Target, the lipopolysaccharide export system protein LptA: MKSLLYSALFALAVPLSALAQNSQAPVEVEADRLDLDQRAGTAVYTGNVDIRQGGMQLRGERVEIERNEAGELSRATSTGERAYLRHQAEGQEGPTEGWARRIIYHVAERRVELIDQAELTQQEDTFTGGRLEYFIDREVIQARSDVDGSETQRIRMTLQPEQ

Starting design, a 71-residue minibinder: GVIVRSTKDKITVEVKKGDKKVTIEYPLSDEPMTLDVIVDDDDDDDLDVDITLYNDDGVIDSQKIKLSSSQ

A model of the two together, with the target as the first chain:
Amino acid sequence: MKSLLYSALFALAVPLSALAQNSQAPVEVEADRLDLDQRAGTAVYTGNVDIRQGGMQLRGERVEIERNEAGELSRATSTGERAYLRHQAEGQEGPTEGWARRIIYHVAERRVELIDQAELTQQEDTFTGGRLEYFIDREVIQARSDVDGSETQRIRMTLQPEQ
Amino acid sequence: GVIVRSTKDKITVEVKKGDKKVTIEYPLSDEPMTLDVIVDDDDDDDLDVDITLYNDDGVIDSQKIKLSSSQ
Repeated sequence: MKSLLYSALFALAVPLSALAQNSQAPVEVEADRLDLDQRAGTAVYTGNVDIRQGGMQLRGERVEIERNEAGELSRATSTGERAYLRHQAEGQEGPTEGWARRIIYHVAERRVELIDQAELTQQEDTFTGGRLEYFIDREVIQARSDVDGSETQRIRMTLQPEQ
Repeated sequence: GVIVRSTKDKITVEVKKGDKKVTIEYPLSDEPMTLDVIVDDDDDDDLDVDITLYNDDGVIDSQKIKLSSSQ
């Protein structure tokens, strides 16, 4: 009787990216009203809107949701006075929080735009401006000036040393 | 326009108007810092940018950048 030690463990590690392509967390929505625009393929939620998916939360007075051709969430646009973002990344000590009159979550890009009276906090760092971008996977924050040319814009960052 | 980027390694300020671009980079510090960038891109052809980086001890760097549009 021969031992079975000749079995090379032929486990090609399945790429983790392949496992993630069809495993979006469920989207949970609370709102006072839902309006569907079947021609545009969008859903508009109004009134005390609270949308959650995994570690991401958006709040606003109005949220428009778009789906891709596979029916997956592709973009969420939240508006309010101000709209609110919270994201808790795995392994991060505290959440990233944001406020702006308009917040756009680009799901496939894992990118968030905060537009008009934008503010972000991450741990003890603060960022303000007319437009901020948060790149979830790269932990990069960008501030951009408004390009309409009719206003003075102020970008401010207050950065704390690492502990 | 102006893009300010914060990463774990550094702060980058990119000032661009038309085909003209200026890039300024600042290293991170073991003391708290504040970066203020004031952008005036109004009706004339010029982009005016005033950059101030400071800590509790005072101004670390100050830059005034003016870029004119090109045709």

The site is formed mainly by LptA's strands at Glu139–Arg144 and Gln153–Leu159, with their adjoining loops. The binder's first strand pairs with the former through backbone hydrogen bonds, and its fourth strand pairs with the latter. All structures and binding outcomes here are computed, not measured. Each candidate makes substitutions in the current lead, the best binder so far, and is compared with it.

## Candidate 1

What does Arg5Thr do in the binder's first strand? The modelled interface improves, and this becomes the current lead. Arg5 lies against target Val140 and Gln142, hydrogen bonding to the latter. Thr5 keeps only the Gln142 interactions, and binder Asp36 loses its salt bridge to target Arg154. The contacts do not explain the gain, though threonine's preference for strands may contribute.

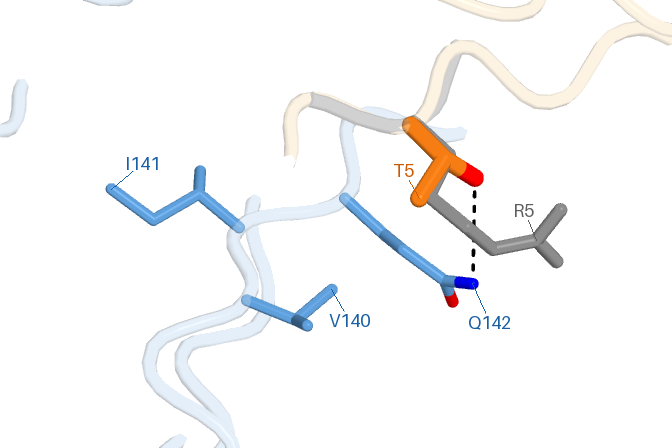
Arg5Thr, with the old side chain gray, the new one orange, and target Val140, Ile141 and Gln142 blue. Dashes in these pictures mark polar contacts in a single prediction; the discussion ignores those that don't recur across predictions.

## Candidate 2

How does Ser69Ala fare, near the binder's C-terminus? The modelled interface is essentially unchanged, so the lead stays. Neither side chain makes lasting contact with LptA from this loop.

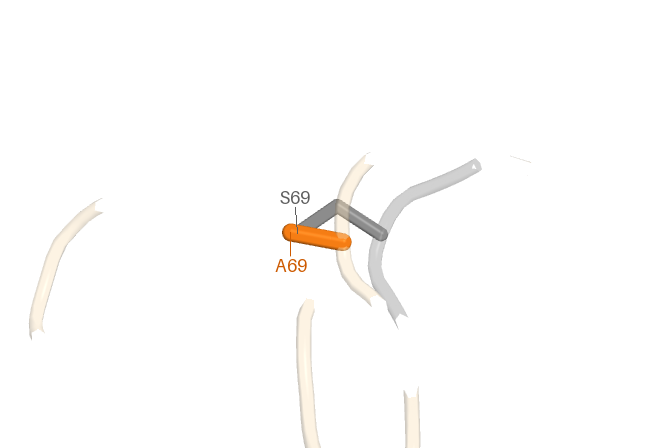
Ser69Ala, with no target residue near enough to draw.

## Candidate 3

What follows from Val39Ile in the fourth strand, with Pro32Ser and Ser68Thr in loops? Together they improve the modelled interface, and all are carried forward.

Ile39 retains valine's backbone bond to target Gln153 and its contact with Ser145, while the larger side chain also reaches Gln153 and Ile155. Neighbouring binder Ile38 now rests against target Arg154. Ser32 only grazes the target where proline lay against Gln160 and Pro161, and position 68 still has no stable contact. Fuller packing at 39 is a plausible cause, but no substitution is tested alone.

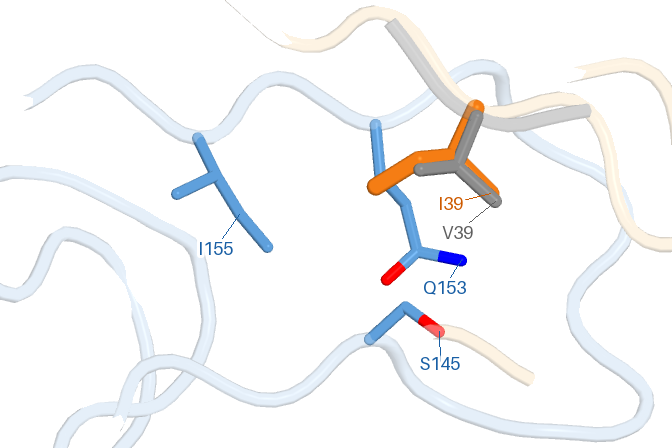
Val39Ile beside target Ser145, Gln153 and Ile155.

## Candidate 4

What happens with Ser6Ala in the first strand and Met33Leu and Ile38Glu in the fourth? The modelled interface holds level, and none is kept. Positions 6 and 33 preserve their backbone bonds to target Ile141 and Leu159, and Ala6 touches target Met157 as serine does. Glu38 replaces packing against target Arg154 with a salt bridge and also meets Thr152. The new charge pair brings no net benefit in this combination.

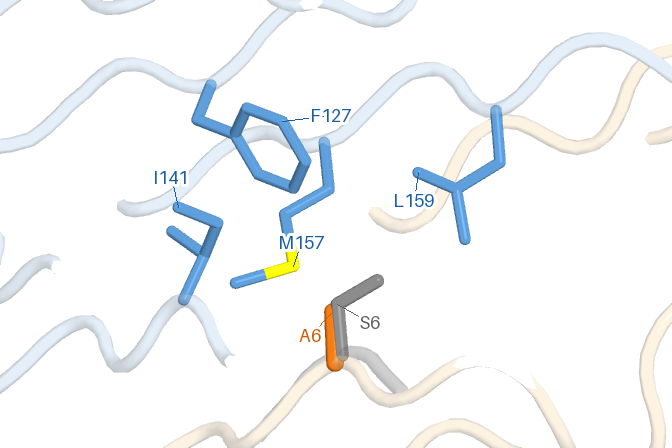
Ser6Ala among target Phe127, Ile141, Met157 and Leu159.

## Candidate 5

How do Thr5Trp and Ser6Ala fare with the loop reversion Ser32Pro? The modelled interface deteriorates, and the lead stands. Trp5 touches target Gln142 but lacks threonine's hydrogen bond. Ala6 loses the backbone bond to target Ile141 and shifts from Met157 to Leu159, while Pro32 regains target Gln160 and Pro161. Since Ala6 keeps that backbone bond in candidate 4, the bulky tryptophan may be disturbing the strand, although the effects cannot be separated.

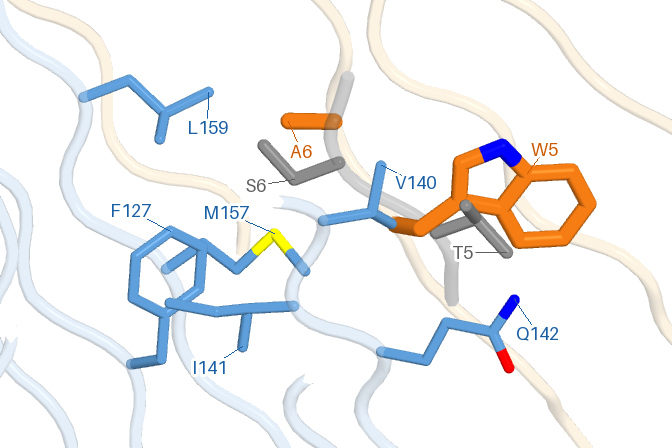
Ser6Ala and Thr5Trp with target Phe127, Val140, Ile141, Gln142, Met157 and Leu159.

## Candidate 6

What is the effect of Glu31Thr, in the loop before the fourth strand? Little changes in the modelled interface, and Glu31 stays. Both residues merely brush target Leu159 and Pro161, so the charge seems to matter little.

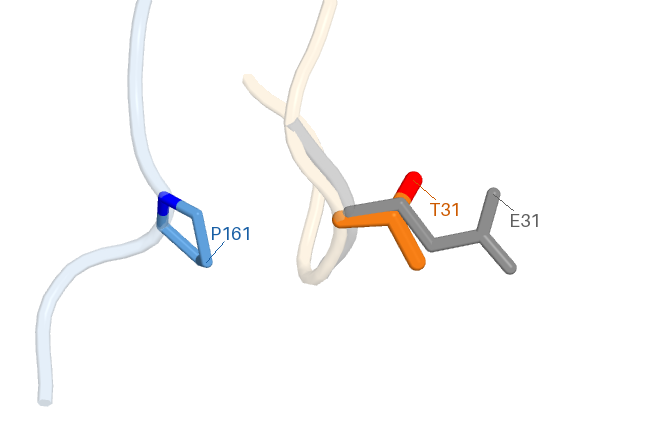
Glu31Thr near target Pro161.

## Candidate 7

What comes of Val4Arg in the first strand, Asp30Trp in a loop and Thr34Val in the fourth strand? The modelled interface deteriorates sharply, and the set is dropped.

The candidate cannot be placed reliably on LptA, so only the old contacts offer clues. Val4 bonds to the backbone of target Ala143 and sits against Ile155 and Met157, a nonpolar patch probably ill suited to arginine. Thr34 lies against target Arg156 and hydrogen bonds to Thr158, which a valine side chain cannot do. Asp30 only skims target Pro161. Any of the three substitutions may contribute.

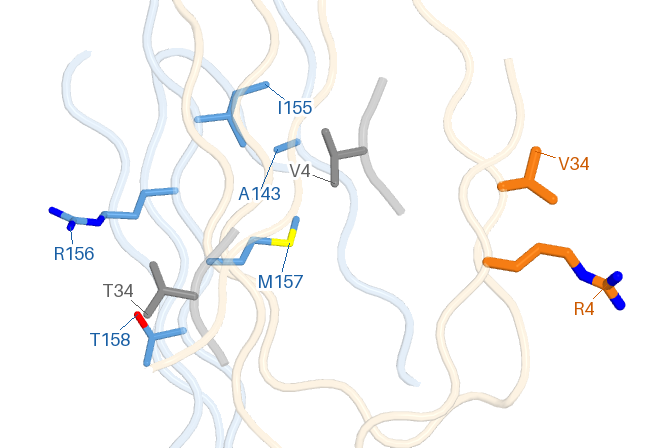
Thr34Val and Val4Arg laid onto the earlier design's pose, with target Ala143, Ile155, Arg156, Met157 and Thr158.

## Candidate 8

What does the loop substitution Glu31Ser do? It leaves the modelled interface about the same and is not adopted. Serine, like glutamate, hardly reaches target Leu159 and Pro161. Binder Asp41 gains a contact with target Val147, to no evident advantage.

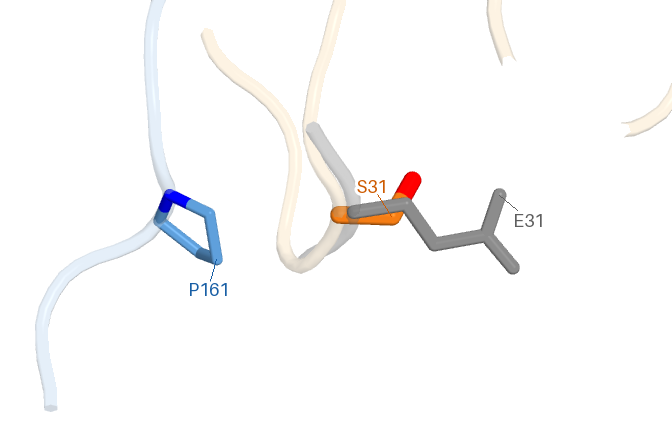
Glu31Ser near target Pro161.

## Candidate 9

How does Ile11Leu fare in the second strand? The modelled interface improves, and Leu11 joins the current lead. Both isomers rest against target Leu159, but leucine branches farther from the backbone and may fit that nonpolar neighbour more comfortably. Elsewhere, binder Asp40 gains packing and a hydrogen bond with target Thr152, while binder Ser6 loses contact with target Met157. Some of the benefit may therefore be indirect.

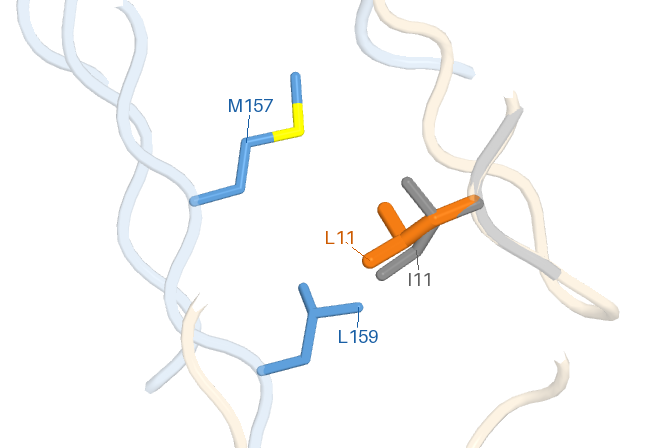
Ile11Leu beside target Met157 and Leu159.

## Candidate 10

What results from Ile3Leu in the first strand with Leu35Gln and Ile38Arg in the fourth? The modelled interface deteriorates greatly, so the lead is retained.

Leu3 keeps the contacts with target Gln142 and Arg144, and Gln35 keeps the backbone bond to target Met157. Arg38 settles against target Thr152, which Ile38 only grazes, and binder Asp40 loses its hold on that residue. This loss, a positive charge near target Arg154, or a polar side chain opposite Met157 could each be responsible.

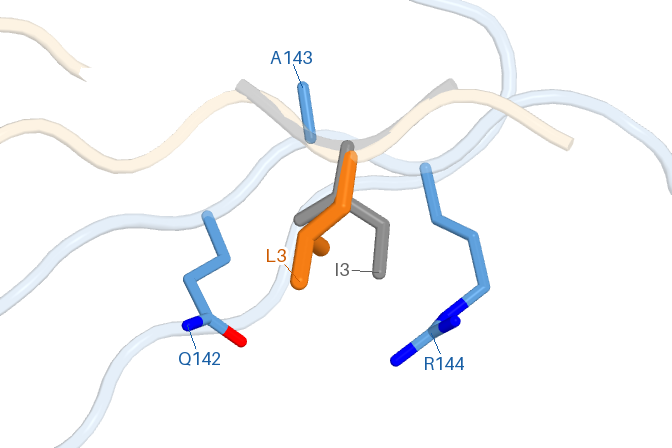
Ile3Leu with target Gln142, Ala143 and Arg144.

## Candidate 11

What does Leu28Met change, in a binder loop? The modelled interface is much as before, and Leu28 remains. Methionine lies against target Leu159, which leucine scarcely reaches, but the closer contact yields no predicted gain.

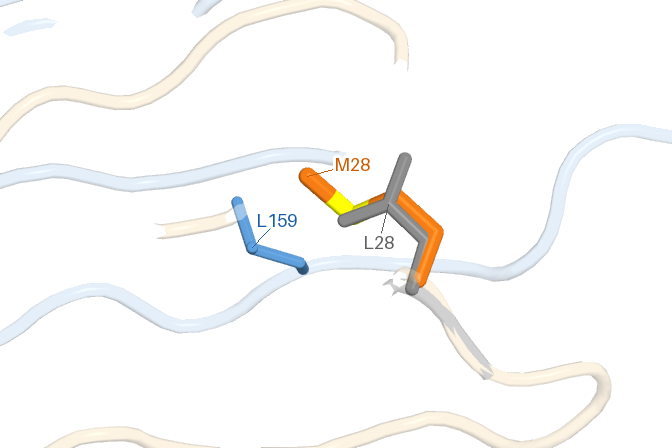
Leu28Met beside target Leu159.

## Candidate 12

What happens when the first strand carries Ser6Met? The modelled interface deteriorates, and serine is kept. Met6 preserves the backbone bond to target Ile141 and adds contacts with Phe127 and Leu159. These look favorable and do not explain the result. One possibility is that a long side chain crowds the space between the proteins.

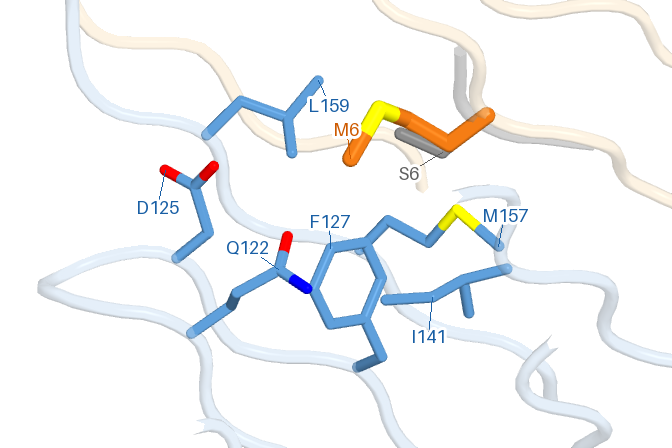
Ser6Met among target Gln122, Asp125, Phe127, Ile141, Met157 and Leu159.

## Candidate 13

How does the loop substitution Ser29Thr fare? The modelled interface shows no real change, and the lead stays. Either residue just skims target Pro161. Binder Leu28 and Ser32 gain contacts with target Leu159 and Gln160 respectively, while binder Thr7 loses target Val140, shifts that may offset one another.

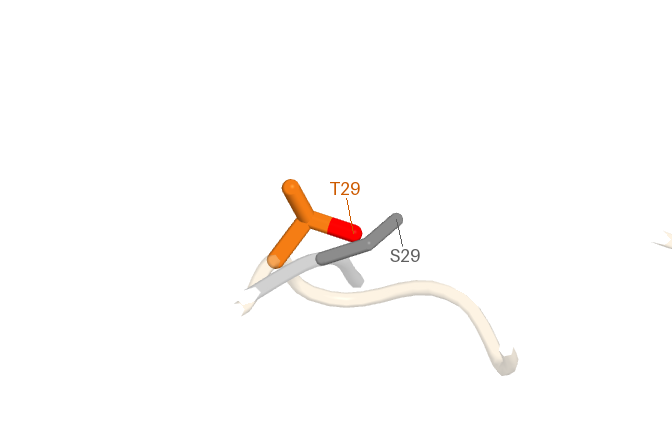
Ser29Thr, with no target residue close enough to show.

## Candidate 14

What follows from Gly1Trp and Ile3Tyr in the first strand, plus Asp40Asn in the fourth? The modelled interface deteriorates severely, and none is carried forward.

No dependable bound arrangement emerges, so the new contacts are unknown. In the lead, Gly1 lightly touches target Ser145 and Val147, Ile3 lies across target Gln142 and Arg144, and Asp40 hydrogen bonds to target Thr152. Large aromatic rings might upset the strand pairing, or asparagine might alter the Thr152 bond, but the cause is unresolved.

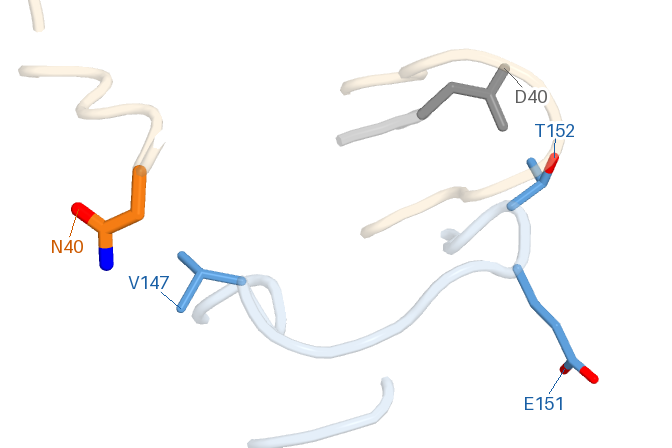
Asp40Asn laid onto the earlier design's pose, with target Val147, Glu151 and Thr152.

## Candidate 15

What do Ser29Met in a loop and Leu35Met and Ile39Ser in the fourth strand do together? The modelled interface deteriorates steeply, leaving the lead in place.

Position 29 still only brushes target Pro161, and the backbone bonds from 35 and 39 to target Met157 and Gln153 survive. Ser39, however, trades isoleucine's packing against target Ser145, Gln153 and Ile155 for a hydrogen bond to Ser145. Binder Asp40 also lets go of target Thr152. Lost packing at 39 would agree with candidate 3, though Met35 may share the blame.

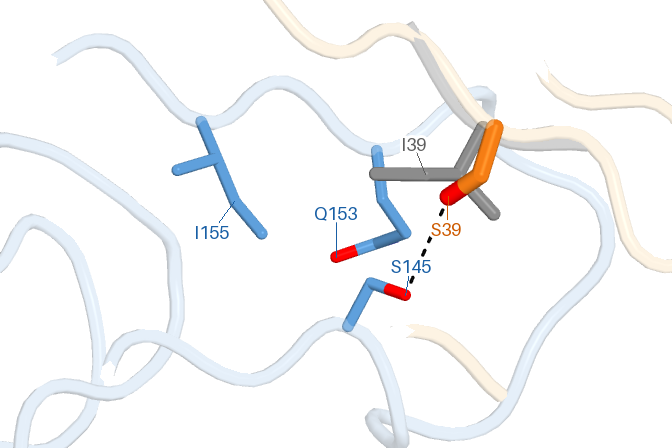
Ile39Ser beside target Ser145, Gln153 and Ile155.

## Candidate 16

What does Glu31Thr do now that the lead contains Leu11? Again the modelled interface is about level, and the substitution is set aside. With either side chain, this loop position stays at the fringe of target Leu159 and Pro161.

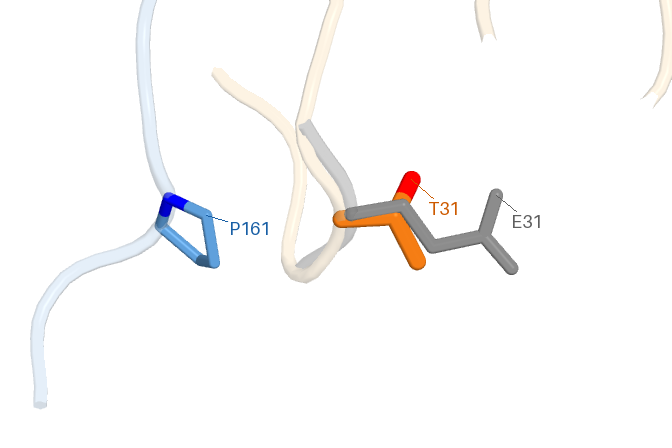
Glu31Thr with target Pro161.

## Candidate 17

How do Ser6Leu, Asp36Lys and Tyr54Leu fare, in the first, fourth and fifth strands? With these the modelled interface deteriorates, and the lead is kept.

In the current lead, Asp36 forms salt bridges with target Arg154 and Arg156. Lys36 forfeits them and puts a positive charge against Arg156. Leu6, like Met6, keeps the bond to target Ile141 and reaches Phe127 and Leu159, while binder Thr7 and Leu11 lose target Val140 and Leu159 respectively. Leu54 gives up tyrosine's faint contact with target Arg156. Repulsion at 36 and crowding at 6 are both reasonable explanations.

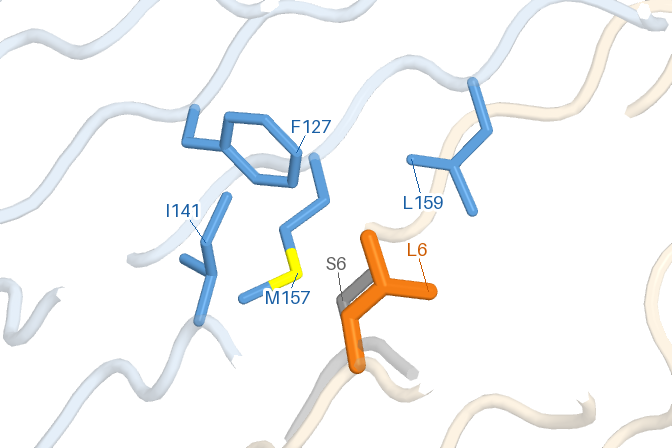
Ser6Leu among target Phe127, Ile141, Met157 and Leu159.

## The resulting design

The best design overall is candidate 9, which carries Arg5Thr, Ile11Leu, Pro32Ser, Val39Ile and Ser68Thr. Its modelled interface improves greatly on the starting one and is predicted with confidence, although binder Asp43 sits near the like charge of target Asp148.

Final sequence: GVIVTSTKDKLTVEVKKGDKKVTIEYPLSDESMTLDVIIDDDDDDDLDVDITLYNDDGVIDSQKIKLTSSQ

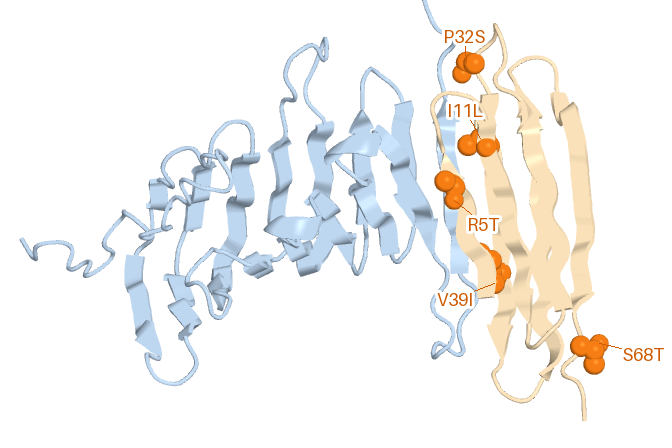
The final complex, with the target pale blue, the binder pale orange and the side chains that differ from the start as orange spheres.

Against LptA, the predictions favor a binder that pairs with both target strands. Binder positions 2, 4 and 6 bond to the backbone of target Ser145, Ala143 and Ile141, while positions 33, 35, 37 and 39 bond to target Leu159, Met157, Ile155 and Gln153.

On that framework, they favor branched nonpolar side chains against target Ile155, Met157 and Leu159, supplied by binder Val4, Leu11 and Ile39. Short polar residues serve the polar surface: binder Thr5, Thr34 and Asp40 hydrogen bond to target Gln142, Thr158 and Thr152, and binder Asp36 complements target Arg154 and Arg156. Thr5 and Leu11 have the firmest support, since each improves the modelled interface alone. Single substitutions at loop positions 28, 29, 31 and 69 make little difference.

The predictions disfavor a large side chain at binder position 6, even one that adds contacts. Less certainly, because the substitutions come in groups, they argue against aromatic bulk at 1, 3 and 5, positive charge at 4, 36 and 38, and polar replacements for Leu35 and Ile39.